Designing a minibinder against TsaE

The target was the tRNA threonylcarbamoyladenosine biosynthesis protein TsaE from an unclassified Porphyromonas.

Target sequence: MKEQTSYRIETIDALPQVVERFIDEVLPYGDIFSFTAPMGTGKTTFIKALAEALGVEDVINSPTFSIINEYRAEPSGELIYHFDCYRLEKLSDALNLGVEDYLESGALCLIEWPEILEEILPADTVRVTIEEEAGTGARLLTVTYYKN

Starting binder sequence: DKEERYFRYLFKRYMRKAREKVEEEGGLGEEEFRRKVKDVMREYIRRIRRRHGPDSPAYRLMARFFREEFR

All structures were computed, and each effect was deduced by comparing predicted interfaces rather than by measurement.

(1) With Tyr6Ser/Glu20Arg in the binder's first helix, the complex was predicted to be far less stable, and no reliable binding mode emerged. Binder Tyr6 had rested against target Leu54, Ala73, Pro75 and Ser76 and hydrogen-bonded to Ser76, whereas binder Glu20 had made no lasting contact. Serine may have been too small to cover the tyrosine's patch. The starting design remained the parent sequence.

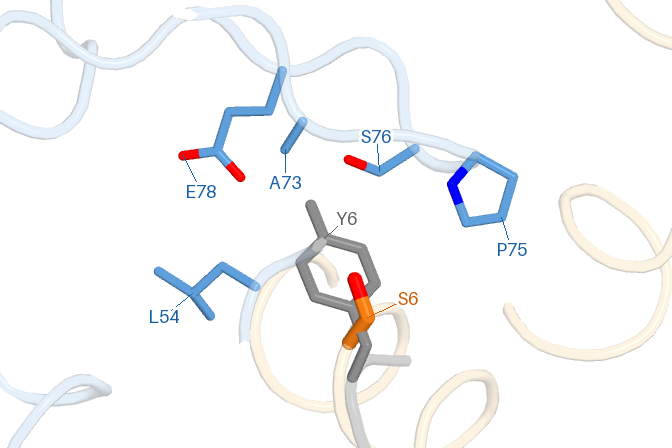
Tyr6Ser near target Leu54, Ala73, Pro75 and Ser76, with the old side chain gray, the new one orange and target residues blue. In every panel, a dashed line is a polar contact in that particular model; some don't hold up in repeat predictions, and the text doesn't count them.

(2) The Lys12Ile/Arg16Lys variant was expected to bind much more weakly than the parent sequence and could not be placed with confidence. Binder Lys12 had hydrogen-bonded to the backbone of target Asp24 and touched Pro28. Binder Arg16 had lain along target Pro28 to Gly30 and formed a salt bridge with Asp31. Lysine preserved the charge at 16, but isoleucine offered no side-chain hydrogen bond at 12, a possible cause of the decline.

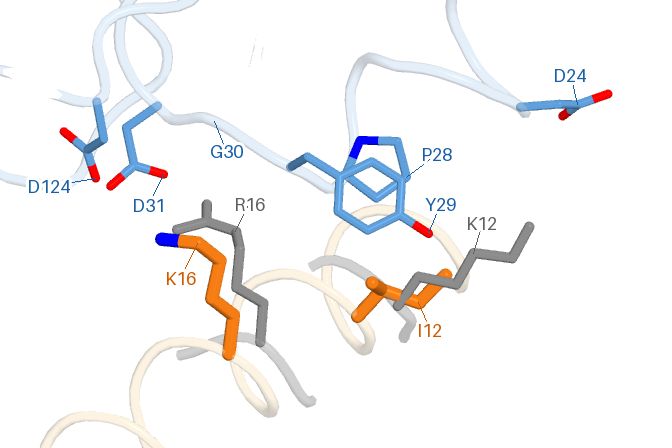
Lys12Ile/Arg16Lys beside target Asp24, Pro28, Tyr29, Gly30 and Asp31.

(3) The predicted effect of Leu10Gln/Lys12Gln on binding was strongly detrimental, leaving the binder's position uncertain. Binder Leu10 had only grazed target Ser76 and Glu78. Glutamine can donate hydrogen bonds, but it is shorter than lysine and uncharged, so at 12 it may have been a poor partner for the acidic target Asp24.

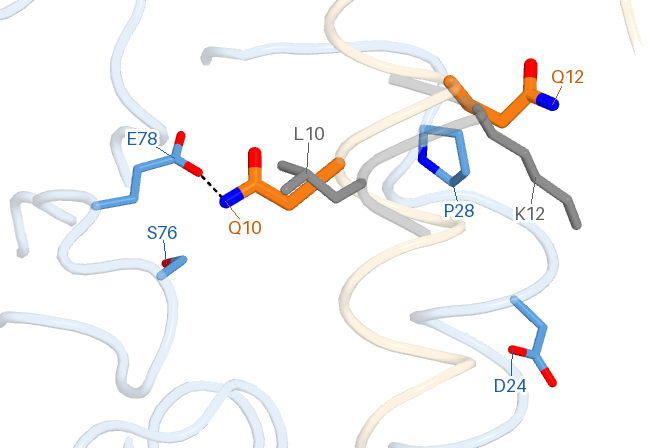
Leu10Gln/Lys12Gln with target Asp24, Pro28, Ser76 and Glu78.

(4) Once the binder acquired Arg16Val/Glu20Arg, the modelled complex became more stable. Binder Val16 kept the packing against target Tyr29 but gave up the arginine's salt bridge to Asp31 and its hydrogen bonds to the Pro28 and Gly30 backbone. One helical turn along, binder Arg20 reached the backbone of target Tyr29 and Tyr146. Its long, hydrogen-donating side chain plausibly extended the interface, although the same mutation had not rescued variant 1. This variant became the parent sequence.

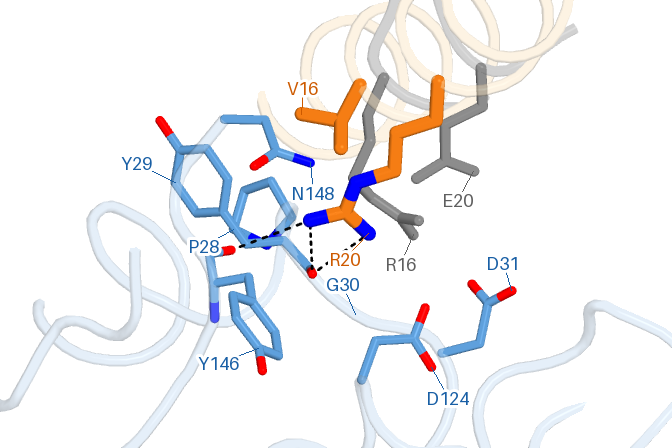
Arg16Val/Glu20Arg near target Pro28, Tyr29, Gly30, Asp31 and Tyr146.

(5) The Arg13Tyr/Lys17Arg variant was predicted to show far weaker binding than the parent sequence, with no dependable arrangement on the target. Binder Arg13 and Lys17 had each formed a salt bridge with target Asp31 and a hydrogen bond to the Gly106 backbone, and Arg13 had also packed against Pro28 and Leu108. Position 17 stayed positive, so the loss of charge at 13 seemed the likelier explanation.

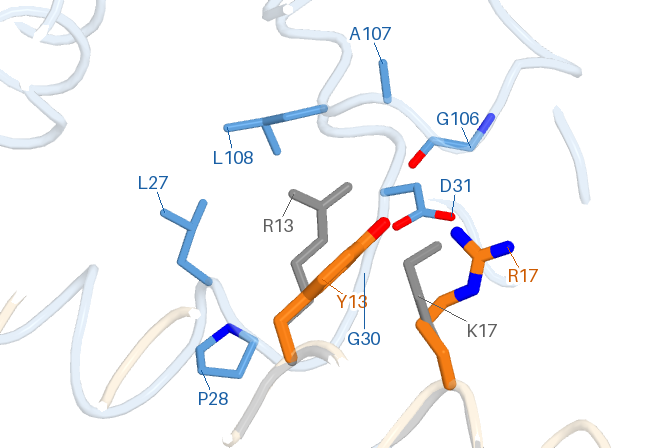
Arg13Tyr/Lys17Arg, overlaid on the parent's pose, with target Pro28, Asp31, Gly106 and Leu108.

(6) The computed effect of Leu10Tyr/Lys12Ile on binding was markedly unfavorable. The larger binder Tyr10 packed against target Glu78, while binder Ile12 retained contact with Pro28 but lost both Tyr29 and the hydrogen bond to the Asp24 backbone. The added packing may have been inadequate compensation for that polar link, or the ring itself may have been unwelcome.

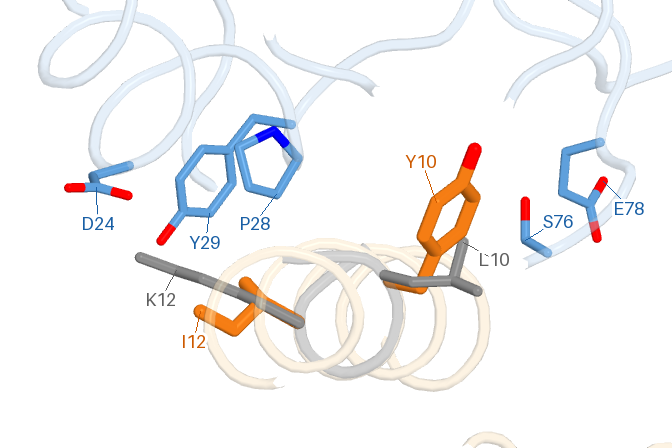
Leu10Tyr/Lys12Ile beside target Asp24, Pro28, Tyr29 and Glu78.

(7) Introducing Tyr9Ala/Arg20Asn gave a complex predicted to be much less stable, with no well-defined geometry. Binder Tyr9 had covered a hydrophobic patch formed by target Ile23, Leu27, Pro28 and Leu54, which the methyl group of alanine could hardly fill. Asparagine at binder position 20 was probably too short to reach the backbone of target Tyr29 and Tyr146. Either loss could have been responsible.

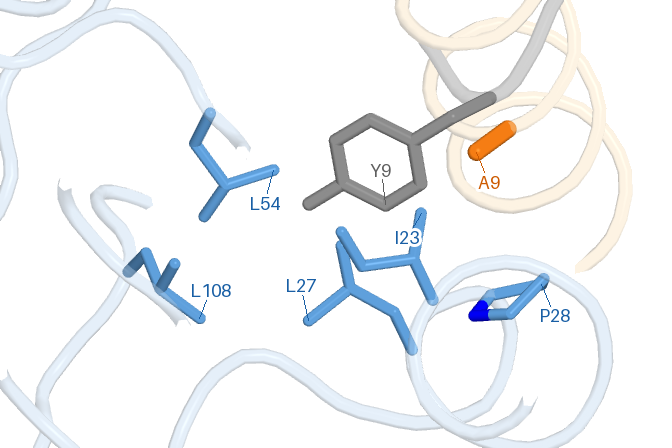
Tyr9Ala facing target Ile23, Leu27, Pro28 and Leu54.

(8) The Lys12Trp/Val16Leu variant was expected to bind far less well than the parent sequence, and its placement was unresolved. Both mutations added bulk where the binder's helix passed target Pro28 and Tyr29. Crowding was possible, as was the loss of the link between binder Lys12 and target Asp24. The variant could not show whether leucine alone was tolerated at 16.

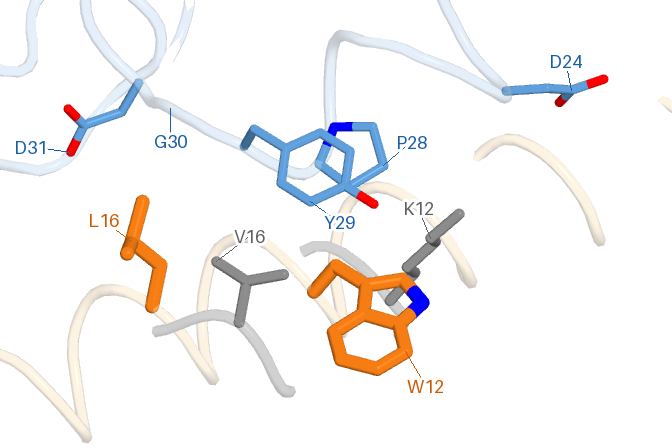
Lys12Trp/Val16Leu next to target Asp24, Pro28 and Tyr29.

(9) The effect of Leu10Phe/Arg13Lys on predicted binding was detrimental. Binder Phe10 lay against target Glu78. Binder Lys13 kept the salt bridge to target Asp31 and the contact with Pro28, but no longer engaged Leu108 or the Gly106 backbone. The decline was milder than in variant 5, suggesting that positive charge did part of the work at 13 and that arginine's broad guanidinium group supplied more.

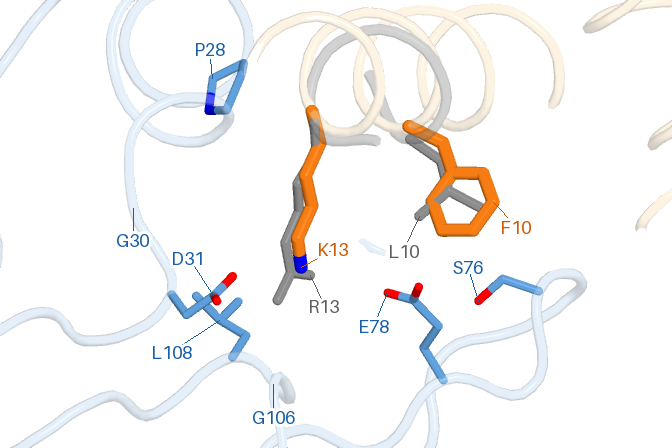
Leu10Phe/Arg13Lys with target Pro28, Asp31, Glu78, Gly106 and Leu108.

(10) With Leu10Ser/Arg20Asn, the computed stability of the complex fell sharply and no convincing binding mode was found. Binder Tyr9 was intact this time, so the shortened side chain at 20 presumably mattered through the lost hydrogen bonds to target Tyr29 and Tyr146. Serine, which favors helices less than leucine does, could also have contributed at 10.

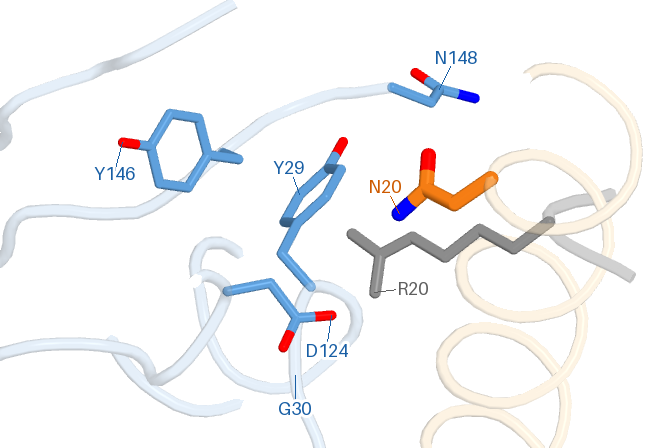
Arg20Asn near target Tyr29, Tyr146 and Asn148.

(11) The Lys12Leu/Arg20Asn variant was predicted to bind much more weakly than the parent sequence and did not settle into a reliable position. It altered two binder residues that had hydrogen-bonded to the target's backbone, Lys12 at Asp24 and Arg20 at Tyr29 and Tyr146. Leucine suits a helix but has no polar tip, which again pointed to a need for lysine's amino group, though the two mutations could not be separated.

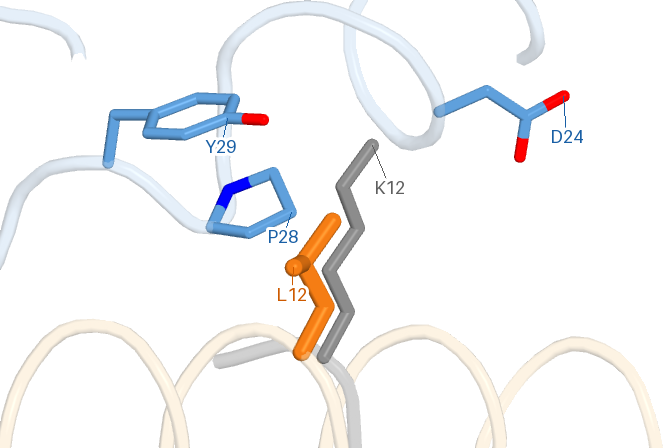
Lys12Leu beside target Asp24, Pro28 and Tyr29.

(12) The modelled effect of Leu10Ser/Arg20Ser on binding was severely detrimental, and the binder's orientation was again uncertain. This variant differed from variant 10 only at binder position 20, where serine did not remedy the loss. Both short polar residues presumably lacked the reach to target Tyr29 and Tyr146, although the shared Leu10Ser remained an alternative cause.

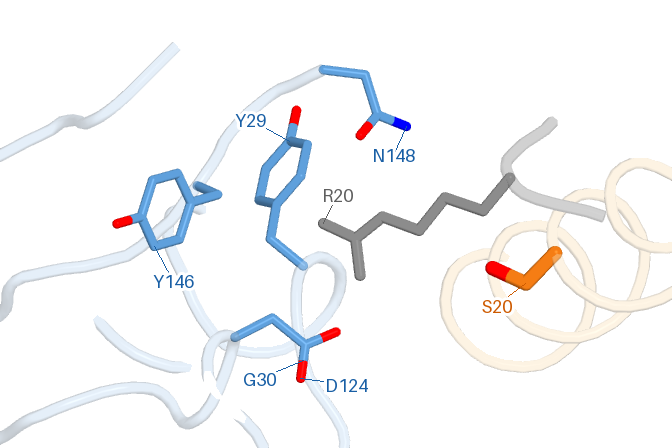
Arg20Ser near target Tyr29, Tyr146 and Asn148.

(13) A binder carrying Leu10Tyr/Arg13Leu was predicted to form a far less stable complex, with no trustworthy structure. Leucine at binder position 13 might have packed against target Pro28, but it could neither pair with Asp31 nor donate a side-chain hydrogen bond to Gly106. Tyr10 had also appeared in variant 6 and may have shared responsibility.

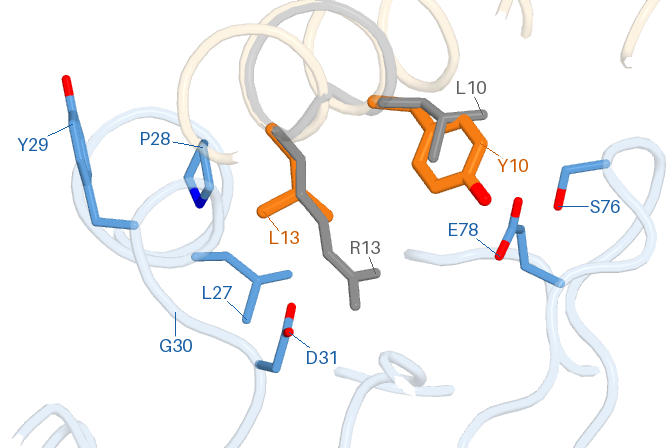
Leu10Tyr/Arg13Leu, superposed on the parent's pose, with target Pro28, Asp31, Ser76 and Glu78.

(14) The Arg5Leu/Phe7Arg variant was expected to bind about as well as the parent sequence. Binder Leu5 exchanged a salt bridge with target Glu20 for packing against Ile23 and Ala53. Binder Arg7 kept the phenylalanine's contact with target Ser76 but lost Pro75, and binder Lys2 gained a hydrogen bond to the backbone of target Glu52. Gains and losses apparently balanced, and the parent sequence was retained.

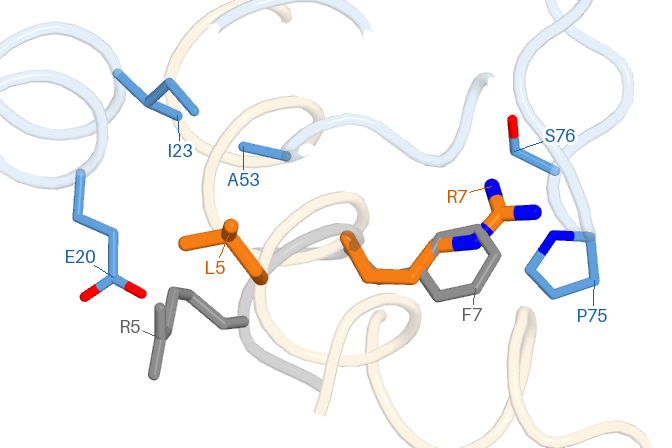
Arg5Leu/Phe7Arg with target Glu20, Ile23, Ala53, Pro75 and Ser76.

(15) The predicted effect of Phe7Leu/Arg13Val on binding was highly unfavorable, and the model could not position the binder reliably. Binder Phe7, which had rested on target Pro75 and Ser76, had been replaced without net harm in variant 14. Suspicion therefore fell mainly on binder Val13, a short, uncharged residue unable to reproduce the interactions with target Asp31 and Gly106.

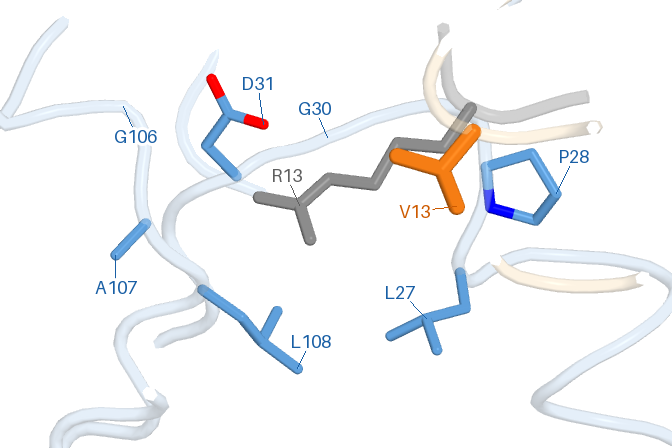
Arg13Val facing target Pro28, Asp31, Gly106 and Leu108.

(16) After the binder acquired Tyr6Arg/Tyr14Asn, the complex was predicted to be more stable. Binder Arg6 left target Ser76 but kept contact with Leu54, and it added packing against Ile23, a salt bridge to Glu20 and a hydrogen bond to the Ala53 backbone. Unlike serine in variant 1, arginine combined a long aliphatic stem with a charged tip, which probably suited this mixed surface. Binder Asn14 lost the tyrosine's hydrogen bond to target Glu78 and made no persistent contact. Both mutations passed into the parent sequence.

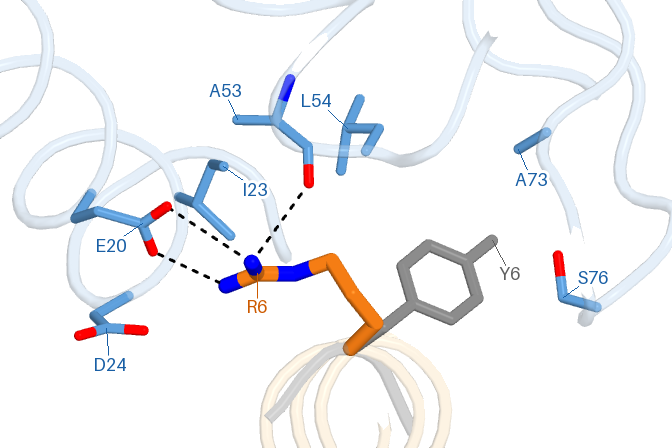
Tyr6Arg among target Glu20, Ile23, Ala53, Leu54 and Ser76.

(17) The Arg5Ile/Arg42Ala variant was predicted to show stronger binding than the parent sequence. Binder Ile5 packed against target Glu20 instead of forming a salt bridge. Binder Arg6 also lost its salt bridge to that residue, gaining contact with target Gly55 and a hydrogen bond to the Glu74 backbone, while binder Lys12 gained a salt bridge to target Asp24. These adjustments may have helped. Position 42, in the binder's second helix, had no steady target contact before or after, so contacts could not explain any contribution from it. Both mutations were kept.

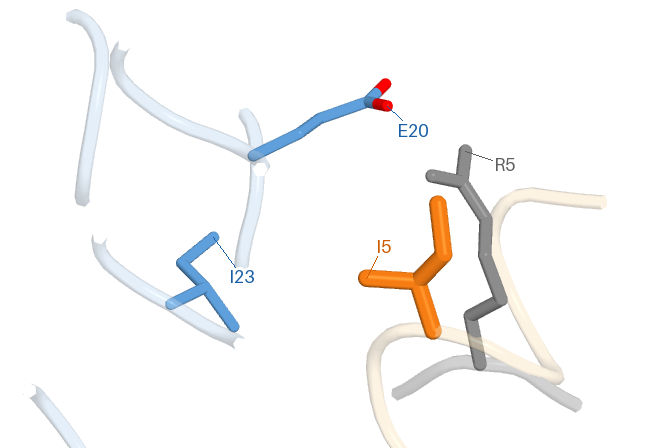
Arg5Ile beside target Glu20 and Ile23.

Variant 17 was the best design overall, with a confidently modelled interface and predicted binding far better than that of the starting design. It carried Arg5Ile/Tyr6Arg/Tyr14Asn/Arg16Val/Glu20Arg/Arg42Ala.

Final binder sequence: DKEEIRFRYLFKRNMVKARRKVEEEGGLGEEEFRRKVKDVMAEYIRRIRRRHGPDSPAYRLMARFFREEFR

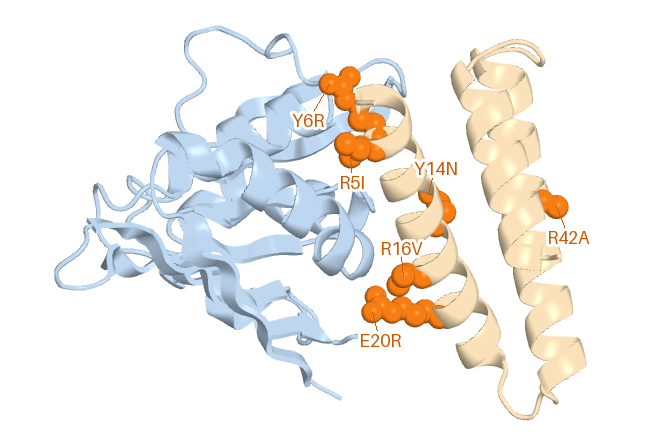
The whole final complex, with the target pale blue, the binder pale orange and side chains that differ from the start as orange spheres.

Because mutations always came in pairs, the preferences of individual positions remained inferences. The predictions favored a binder whose first helix placed an aromatic residue, Tyr9, on the hydrophobic patch of target Ile23, Leu27, Pro28 and Leu54, and surrounded it with long, positively charged side chains. These were binder Arg6 for the backbone of target Ala53 and Glu74, Lys12 for Asp24, Arg13 and Lys17 for Asp31 and Gly106, and Arg20 for the backbone of Tyr29 and Tyr146. Compact hydrophobic residues served at binder positions 5 and 16, and salt bridges to target Glu20 appeared dispensable. The predictions disfavored variants with uncharged residues at binder positions 12 or 13, even lysine at 13, small side chains at 6, 9 or 20, or a polar or aromatic replacement for Leu10.